# Side-chain changes in a minibinder against alkylmercury lyase

The target was alkylmercury lyase from Nocardiaceae.

Target sequence: MMHLEILQVPDCPNVQLLEQRIEHVLAEESIDWELRHVIVDDPRSARLAGMTGSPTLLVDGRDPFAEPDQVPNVSCRLYRDSTGEVGGAPTVAALRGAFGMAAPTADVEGDE

Starting binder sequence: QGLFFKVENVIYAERDVEDKDGKLYDVQLFYNEKLKIYGAAAARGSEEVSIKSKSKEEALKLILKKYPKKKEKFKKEFEKLN

Backbone model:
Amino acid sequence: MMHLEILQVPDCPNVQLLEQRIEHVLAEESIDWELRHVIVDDPRSARLAGMTGSPTLLVDGRDPFAEPDQVPNVSCRLYRDSTGEVGGAPTVAALRGAFGMAAPTADVEGDE
Amino acid sequence: QGLFFKVENVIYAERDVEDKDGKLYDVQLFYNEKLKIYGAAAARGSEEVSIKSKSKEEALKLILKKYPKKKEKFKKEFEKLN
Repeated sequence: MMHLEILQVPDCPNVQLLEQRIEHVLAEESIDWELRHVIVDDPRSARLAGMTGSPTLLVDGRDPFAEPDQVPNVSCRLYRDSTGEVGGAPTVAALRGAFGMAAPTADVEGDE
Repeated sequence: QGLFFKVENVIYAERDVEDKDGKLYDVQLFYNEKLKIYGAAAARGSEEVSIKSKSKEEALKLILKKYPKKKEKFKKEFEKLN
């Protein structure tokens, strides 16, 4: 079972979008998951929880979309896809990569 | 606070459901017909946790592990989906 956390500000409009994409990806692969939503509404809580903008997705405790220049904050987080388009949540393709599903079998051949 | 996102296709809801550790949650059982996902969403304070599976039987197993005192009621509600 996969353990997911969504760190979010109250009433974040992009959380529903993120959750719908997660459901789409994990349902395709018949994966069971537990999803926890955590409300984070001030900069100190963002530092303690590791929220680098809302929403932040943690997959088994790690942010698969973490970037070196990101710092904890309570602002909207922007996600850039491979075409340069920006949205309020990771794309389905990005989520597949984060869950280890988009990896070609040739890349994991022999030793993974 | 209660649930901070909407769960579509709620089939059963109950307040103050005791989990395995004695904590009380407001719980919704749901079935997403479009994606064929079964689950439960539970809220307590500023946290919400849900369990989801494409397997009705696996979803129920995981849900009853969290809410062992609701075995008969949650099993009955899930059986209505067949």

All structures and outcomes described here were computed predictions, and none was confirmed by experiment.

## Threonine in place of Ser53

The first step, threonine in place of the binder's Ser53, scored far below the starting design. Serine had rested against the target's Asp32 and hydrogen-bonded to it, whereas the variant could not be placed reliably. Threonine retains a hydroxyl, so its extra methyl group may have crowded the site.

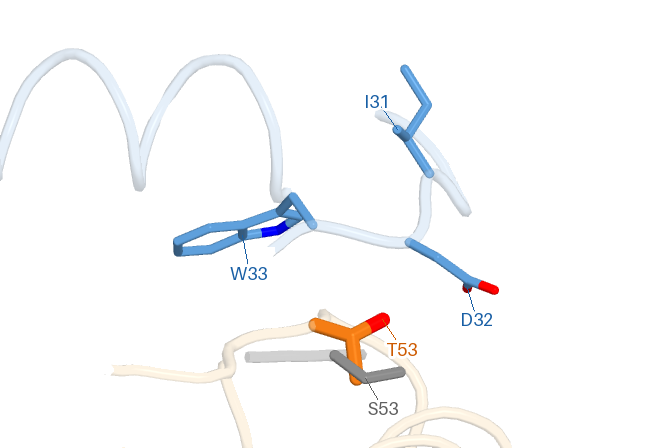
Threonine (orange) in place of Ser53 (gray), with the target's Ile31, Asp32 and Trp33 (blue). In every panel, a dashed line is a polar contact in that particular model; the text goes by what most predictions agree on, which may be fewer bonds.

## Arginine in place of Leu35

Arginine in place of the binder's Leu35 was predicted to impair binding severely. This loop leucine had lain against the target's Glu23. Arginine might have paired with that acid, but no dependable complex emerged, perhaps because the long, charged chain was hard to accommodate.

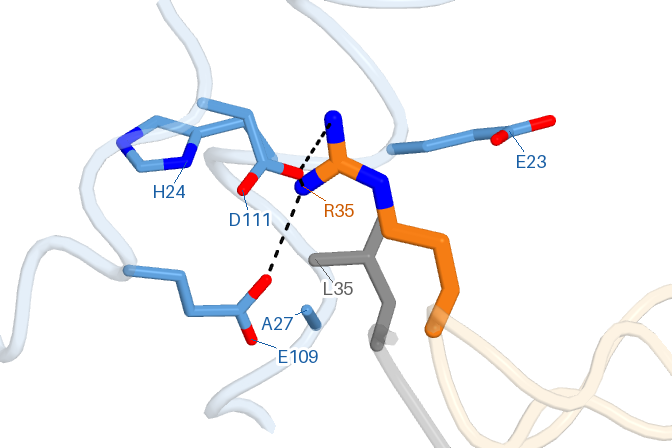
Arginine in place of Leu35, shown with the target's Glu23, His24 and Ala27.

## Glutamate in place of Ser50

With glutamate in place of Ser50, the binder was predicted to bind far worse. Serine, in its fifth strand, had formed a backbone hydrogen bond with the target's Leu35. Glutamate could in principle do likewise, so repulsion from the target's Glu19 and Glu23 was a plausible cause, although the variant's placement was uncertain.

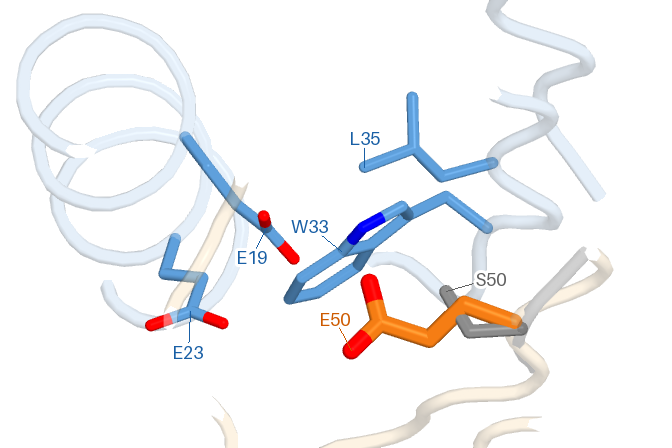
Glutamate in place of Ser50, overlaid on the earlier pose with the target's Glu19, Glu23, Trp33 and Leu35.

## Leucine in place of Lys66

Leucine in place of Lys66, in the binder's helix, scored below the starting design. Lysine had formed a salt bridge with the target's Glu34. The new complex was poorly defined, but an uncharged leucine could not have kept that pairing.

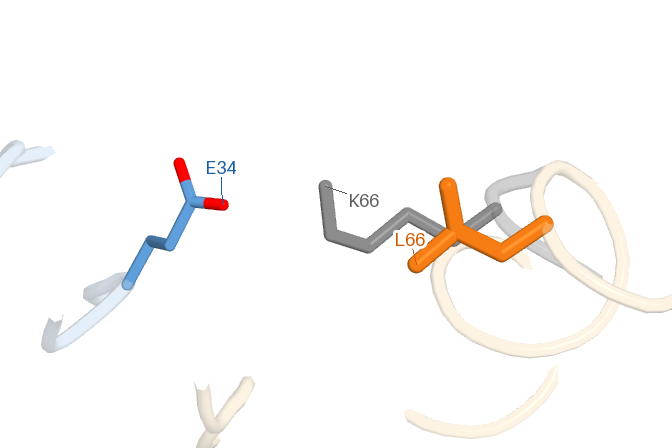
Leucine in place of Lys66, with the target's Glu34.

## Tyrosine in place of Ile37 and asparagine in place of Ser53

Together, tyrosine in place of the binder's Ile37 and asparagine in place of its Ser53 were predicted to diminish binding greatly. Isoleucine, in the fourth strand, had nestled against the target's Glu23, Ala27 and Trp33, while serine had bonded to its Asp32. Either larger replacement might have fitted badly, but the blame could not be divided, and no trustworthy structure resulted.

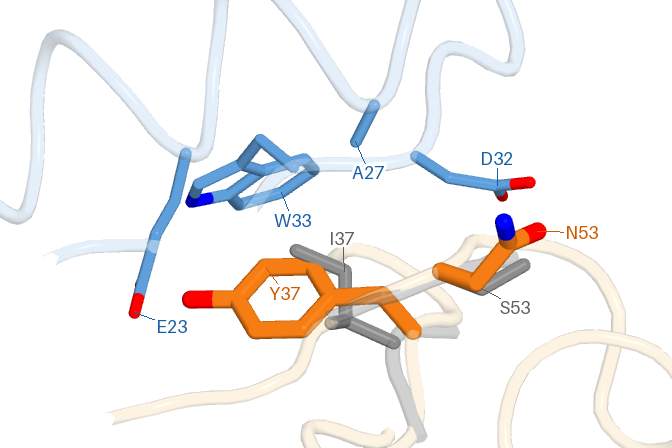
Tyrosine in place of Ile37 and asparagine in place of Ser53, overlaid on the earlier pose with the target's Glu23, Ala27, Asp32 and Trp33.

## Glutamine in place of Lys52

A binder carrying glutamine in place of Lys52 was predicted to bind worse. This fifth-strand lysine had formed salt bridges with the target's Glu19 and Glu23, and had met its Trp33 through packing and a backbone hydrogen bond. Glutamine's contacts were unresolved, but a shorter, neutral chain probably served those acids less well.

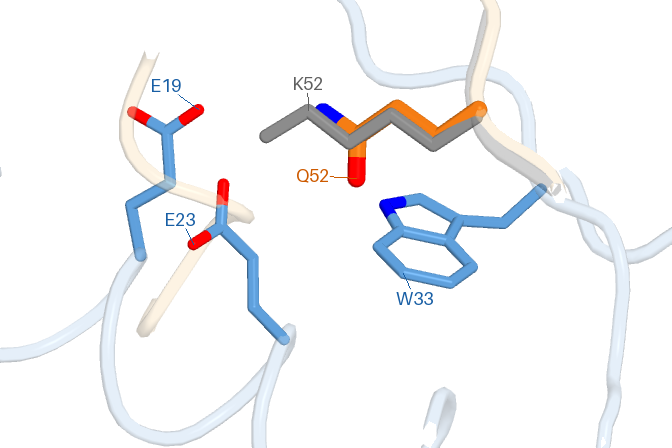
Glutamine in place of Lys52, overlaid on the earlier pose with the target's Glu19, Glu23 and Trp33.

## Glutamine in place of Glu47

Glutamine in place of the binder's Glu47 scored far below the starting design. Glutamate, also in the fifth strand, had made a salt bridge with the target's Arg36, and the variant found no convincing position. Because glutamine is similar in size, the missing charge was the likely cause.

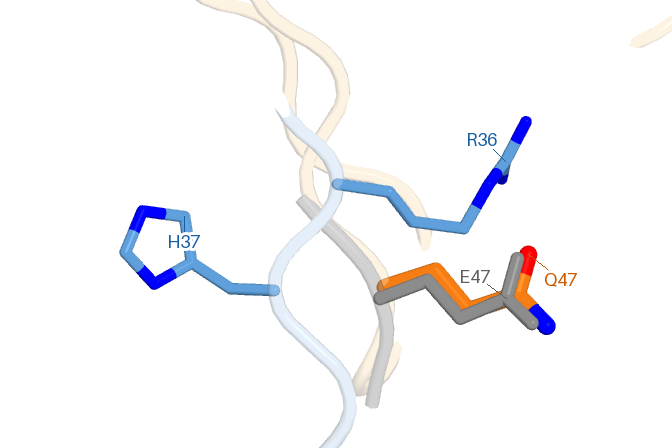
Glutamine in place of Glu47, overlaid on the earlier pose with the target's Arg36 and His37.

## Aspartate in place of Phe5

Putting aspartate in place of Phe5, in a binder loop, was predicted to impair binding. The ring had leaned on the target's His37. A small carboxylate presumably could not replace that broad surface, although its own contacts remained uncertain.

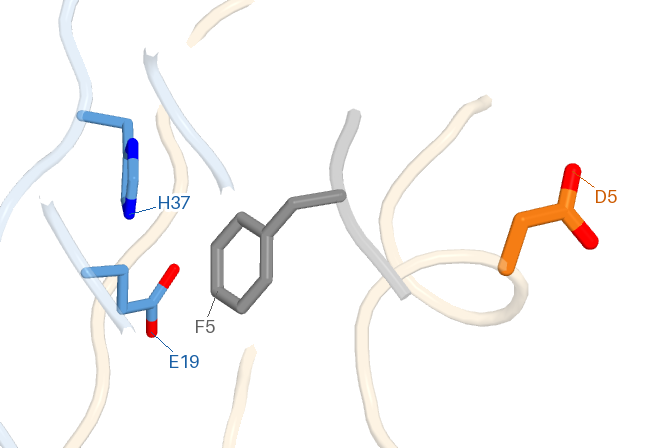
Aspartate in place of Phe5, overlaid on the earlier pose with the target's Glu19 and His37.

## Threonine in place of Glu47

Threonine in place of the binder's Glu47 was predicted to diminish binding sharply. No reliable arrangement was obtained. Like glutamine, threonine lacked the charge for a salt bridge with the target's Arg36, again suggesting that this pairing mattered.

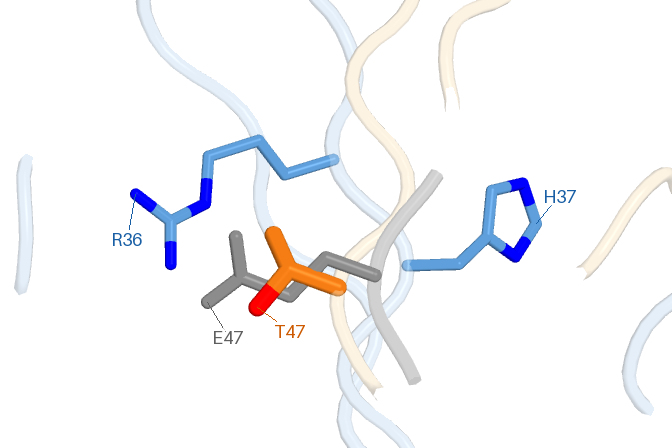
Threonine in place of Glu47, with the target's Arg36 and His37.

## Arginine in place of Ser53 and tryptophan in place of Lys54

The binder with arginine in place of Ser53 and tryptophan in place of Lys54 scored far below the starting design, which remained the best design so far. Serine had bonded to the target's Asp32, and the adjoining loop lysine had touched its Ala27. The variant's placement was doubtful, and added bulk at either position could have been responsible.

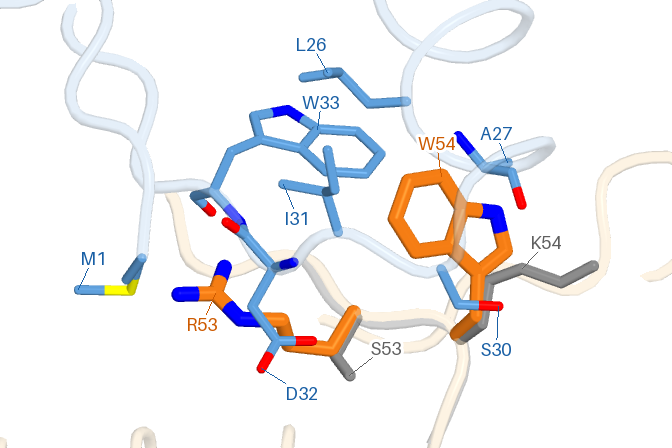
Arginine in place of Ser53 and tryptophan in place of Lys54, overlaid on the earlier pose with the target's Ala27, Ser30, Asp32 and Trp33.

## Asparagine in place of Ser46

Asparagine in place of the binder's Ser46 was predicted to boost binding greatly. This loop position kept its backbone hydrogen bond with the target's Ile39, and the new amide side chain also bonded to that residue's backbone. The added bond may have secured the end of the paired strands, outweighing a lost contact between the binder's Ile37 and the target's Glu23. The change was carried forward.

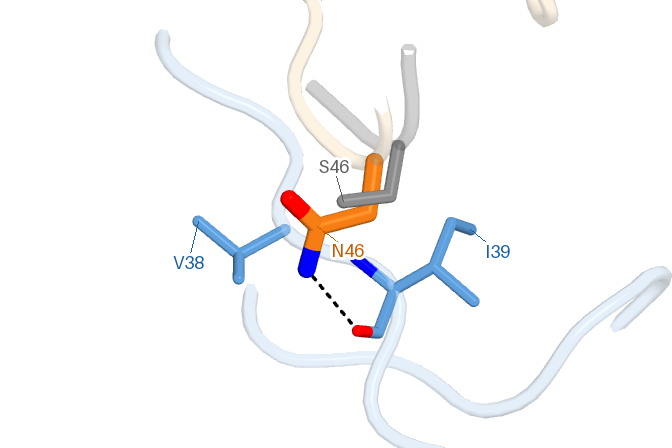
Asparagine in place of Ser46, with the target's Val38 and Ile39.

## Leucine in place of Ile51 and arginine in place of Glu58

Leucine in place of the binder's Ile51, combined with arginine in place of its Glu58, scored above the best design so far. In the fifth strand, isoleucine had only grazed the target's Trp33 and Glu34, whereas leucine settled against its Met1 and Glu34. In the binder's helix, glutamate had held a negative charge near the target's Asp32. Arginine instead lay against that aspartate, formed a salt bridge with it and hydrogen-bonded to the backbone of the target's Ser30. Closer packing and the exchange of repulsion for attraction may each have helped, but neither change was tested alone. Both were kept.

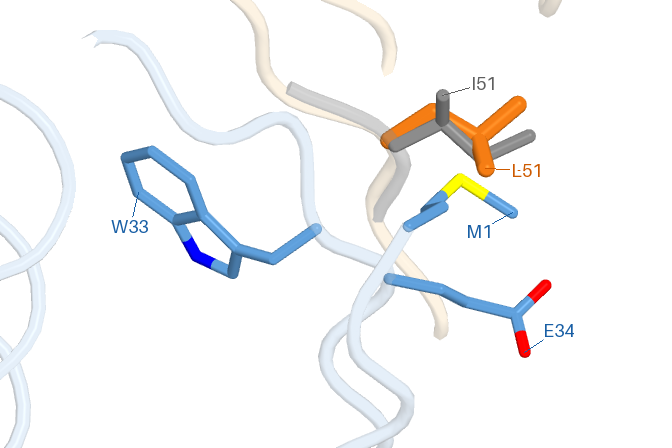
Leucine in place of Ile51, with the target's Met1, Trp33 and Glu34.

## Leucine in place of Glu47

With leucine in place of Glu47, the binder was predicted to bind worse than the best design so far. Glutamate had paired with the target's Arg36 and touched its Val38, while leucine merely rested against Arg36. Elsewhere, the binder's Asn46 gained packing with the target's Ile39 and its Lys54 bonded to the target's Ala27 backbone, but its Arg58 lost the bond to the target's Ser30. Nonpolar contact apparently could not substitute for the charge.

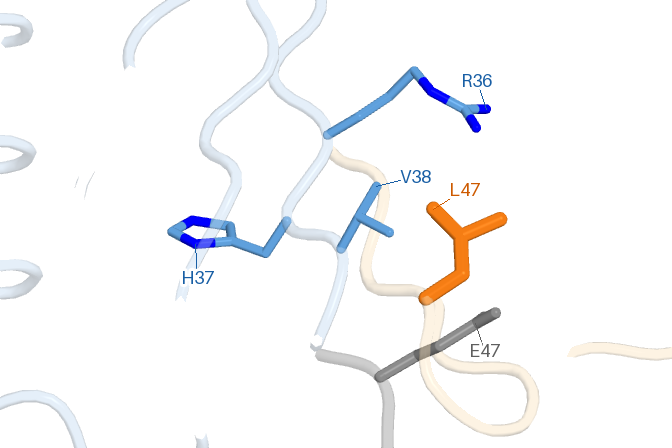
Leucine in place of Glu47, with the target's Arg36, His37 and Val38.

## Threonine in place of Leu35

Threonine in place of the binder's Leu35 was predicted to improve binding and was retained. Leucine had pressed against the target's Glu23, which threonine scarcely reached, so the contacts did not explain the gain. A small polar residue may suit this loop better than either leucine or arginine.

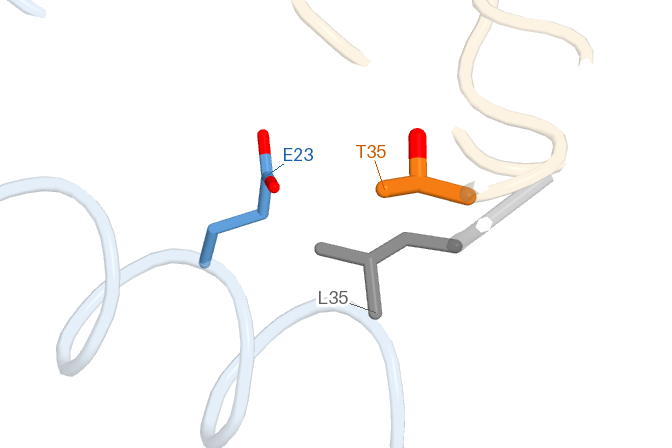
Threonine in place of Leu35, with the target's Glu23.

## Arginine in place of Leu62

Arginine in place of Leu62, in the binder's helix, scored far below the best design so far. Leucine had touched the target's Met1 and Asp32. Arginine stayed against Asp32 and bonded to the backbone of the target's Trp33, but left Met1. The binder's Phe4, Phe5 and Ile37 also lost contact with the target's Ile39, Gln8 and Glu23, respectively, suggesting that the longer chain unsettled packing across the interface.

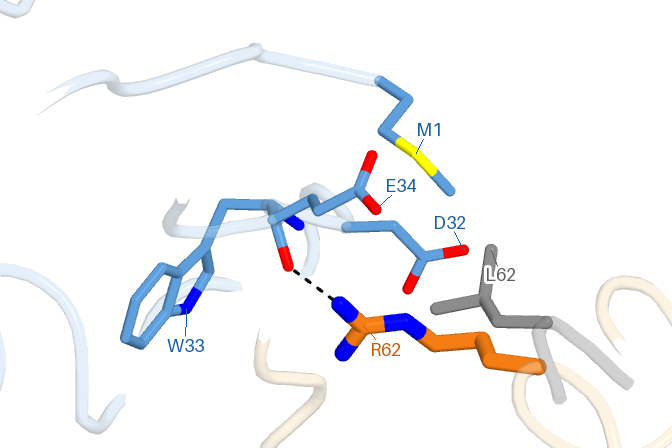
Arginine in place of Leu62, with the target's Met1, Asp32, Trp33 and Glu34.

## Glutamate in place of Lys54 and methionine in place of Arg58

Glutamate in place of the binder's Lys54 and methionine in place of its Arg58 were jointly predicted to impair binding severely. Lysine had touched the target's Ala27, and arginine had engaged its Ser30 and Asp32. The variant could not be positioned with confidence. Both changes made the binder more negative near an acidic surface, a possible cause that could not be assigned to either alone.

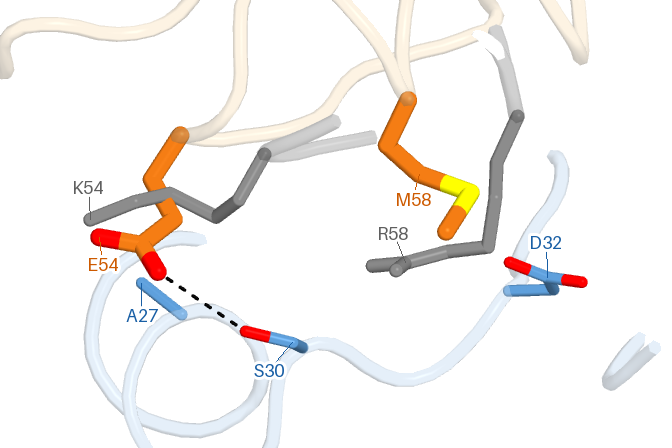
Glutamate in place of Lys54 and methionine in place of Arg58, with the target's Ala27, Ser30 and Asp32.

## The resulting design and the target's preferences

The best design overall carried threonine in place of Leu35, asparagine in place of Ser46, leucine in place of Ile51 and arginine in place of Glu58. It was predicted to bind far better than the starting design, with a confidently modelled interface.

Final binder sequence: QGLFFKVENVIYAERDVEDKDGKLYDVQLFYNEKTKIYGAAAARGNEEVSLKSKSKERALKLILKKYPKKKEKFKKEFEKLN

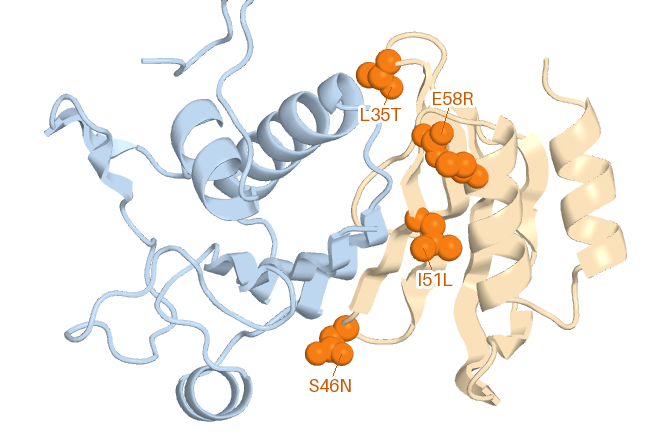
The final complex, with the target pale blue, the binder pale orange and the changed side chains as orange spheres.

The predictions favored a binder whose residues 46, 48, 50 and 52 paired, backbone to backbone, with the target's strand from Trp33 to Ile39, reinforced by an asparagine side chain at 46. Complementary charges flanked this pairing: the binder's Glu47 met the target's Arg36, while its Lys52, Arg58 and Lys66 met the target's Glu19 and Glu23 pair, Asp32 and Glu34, respectively. Nonpolar packing came from the binder's Phe4, Phe5, Ile37, Val49, Leu51 and Leu62, although of these only positions 5 and 62 were tested singly.

Small polar side chains were preferred at binder positions 35, 50 and 53. The predictions disfavored neutralizing positions 47, 52 or 66, placing an acid at 5 or 50, introducing arginine at 35 or 62, and enlarging Ser53 by even a methyl group.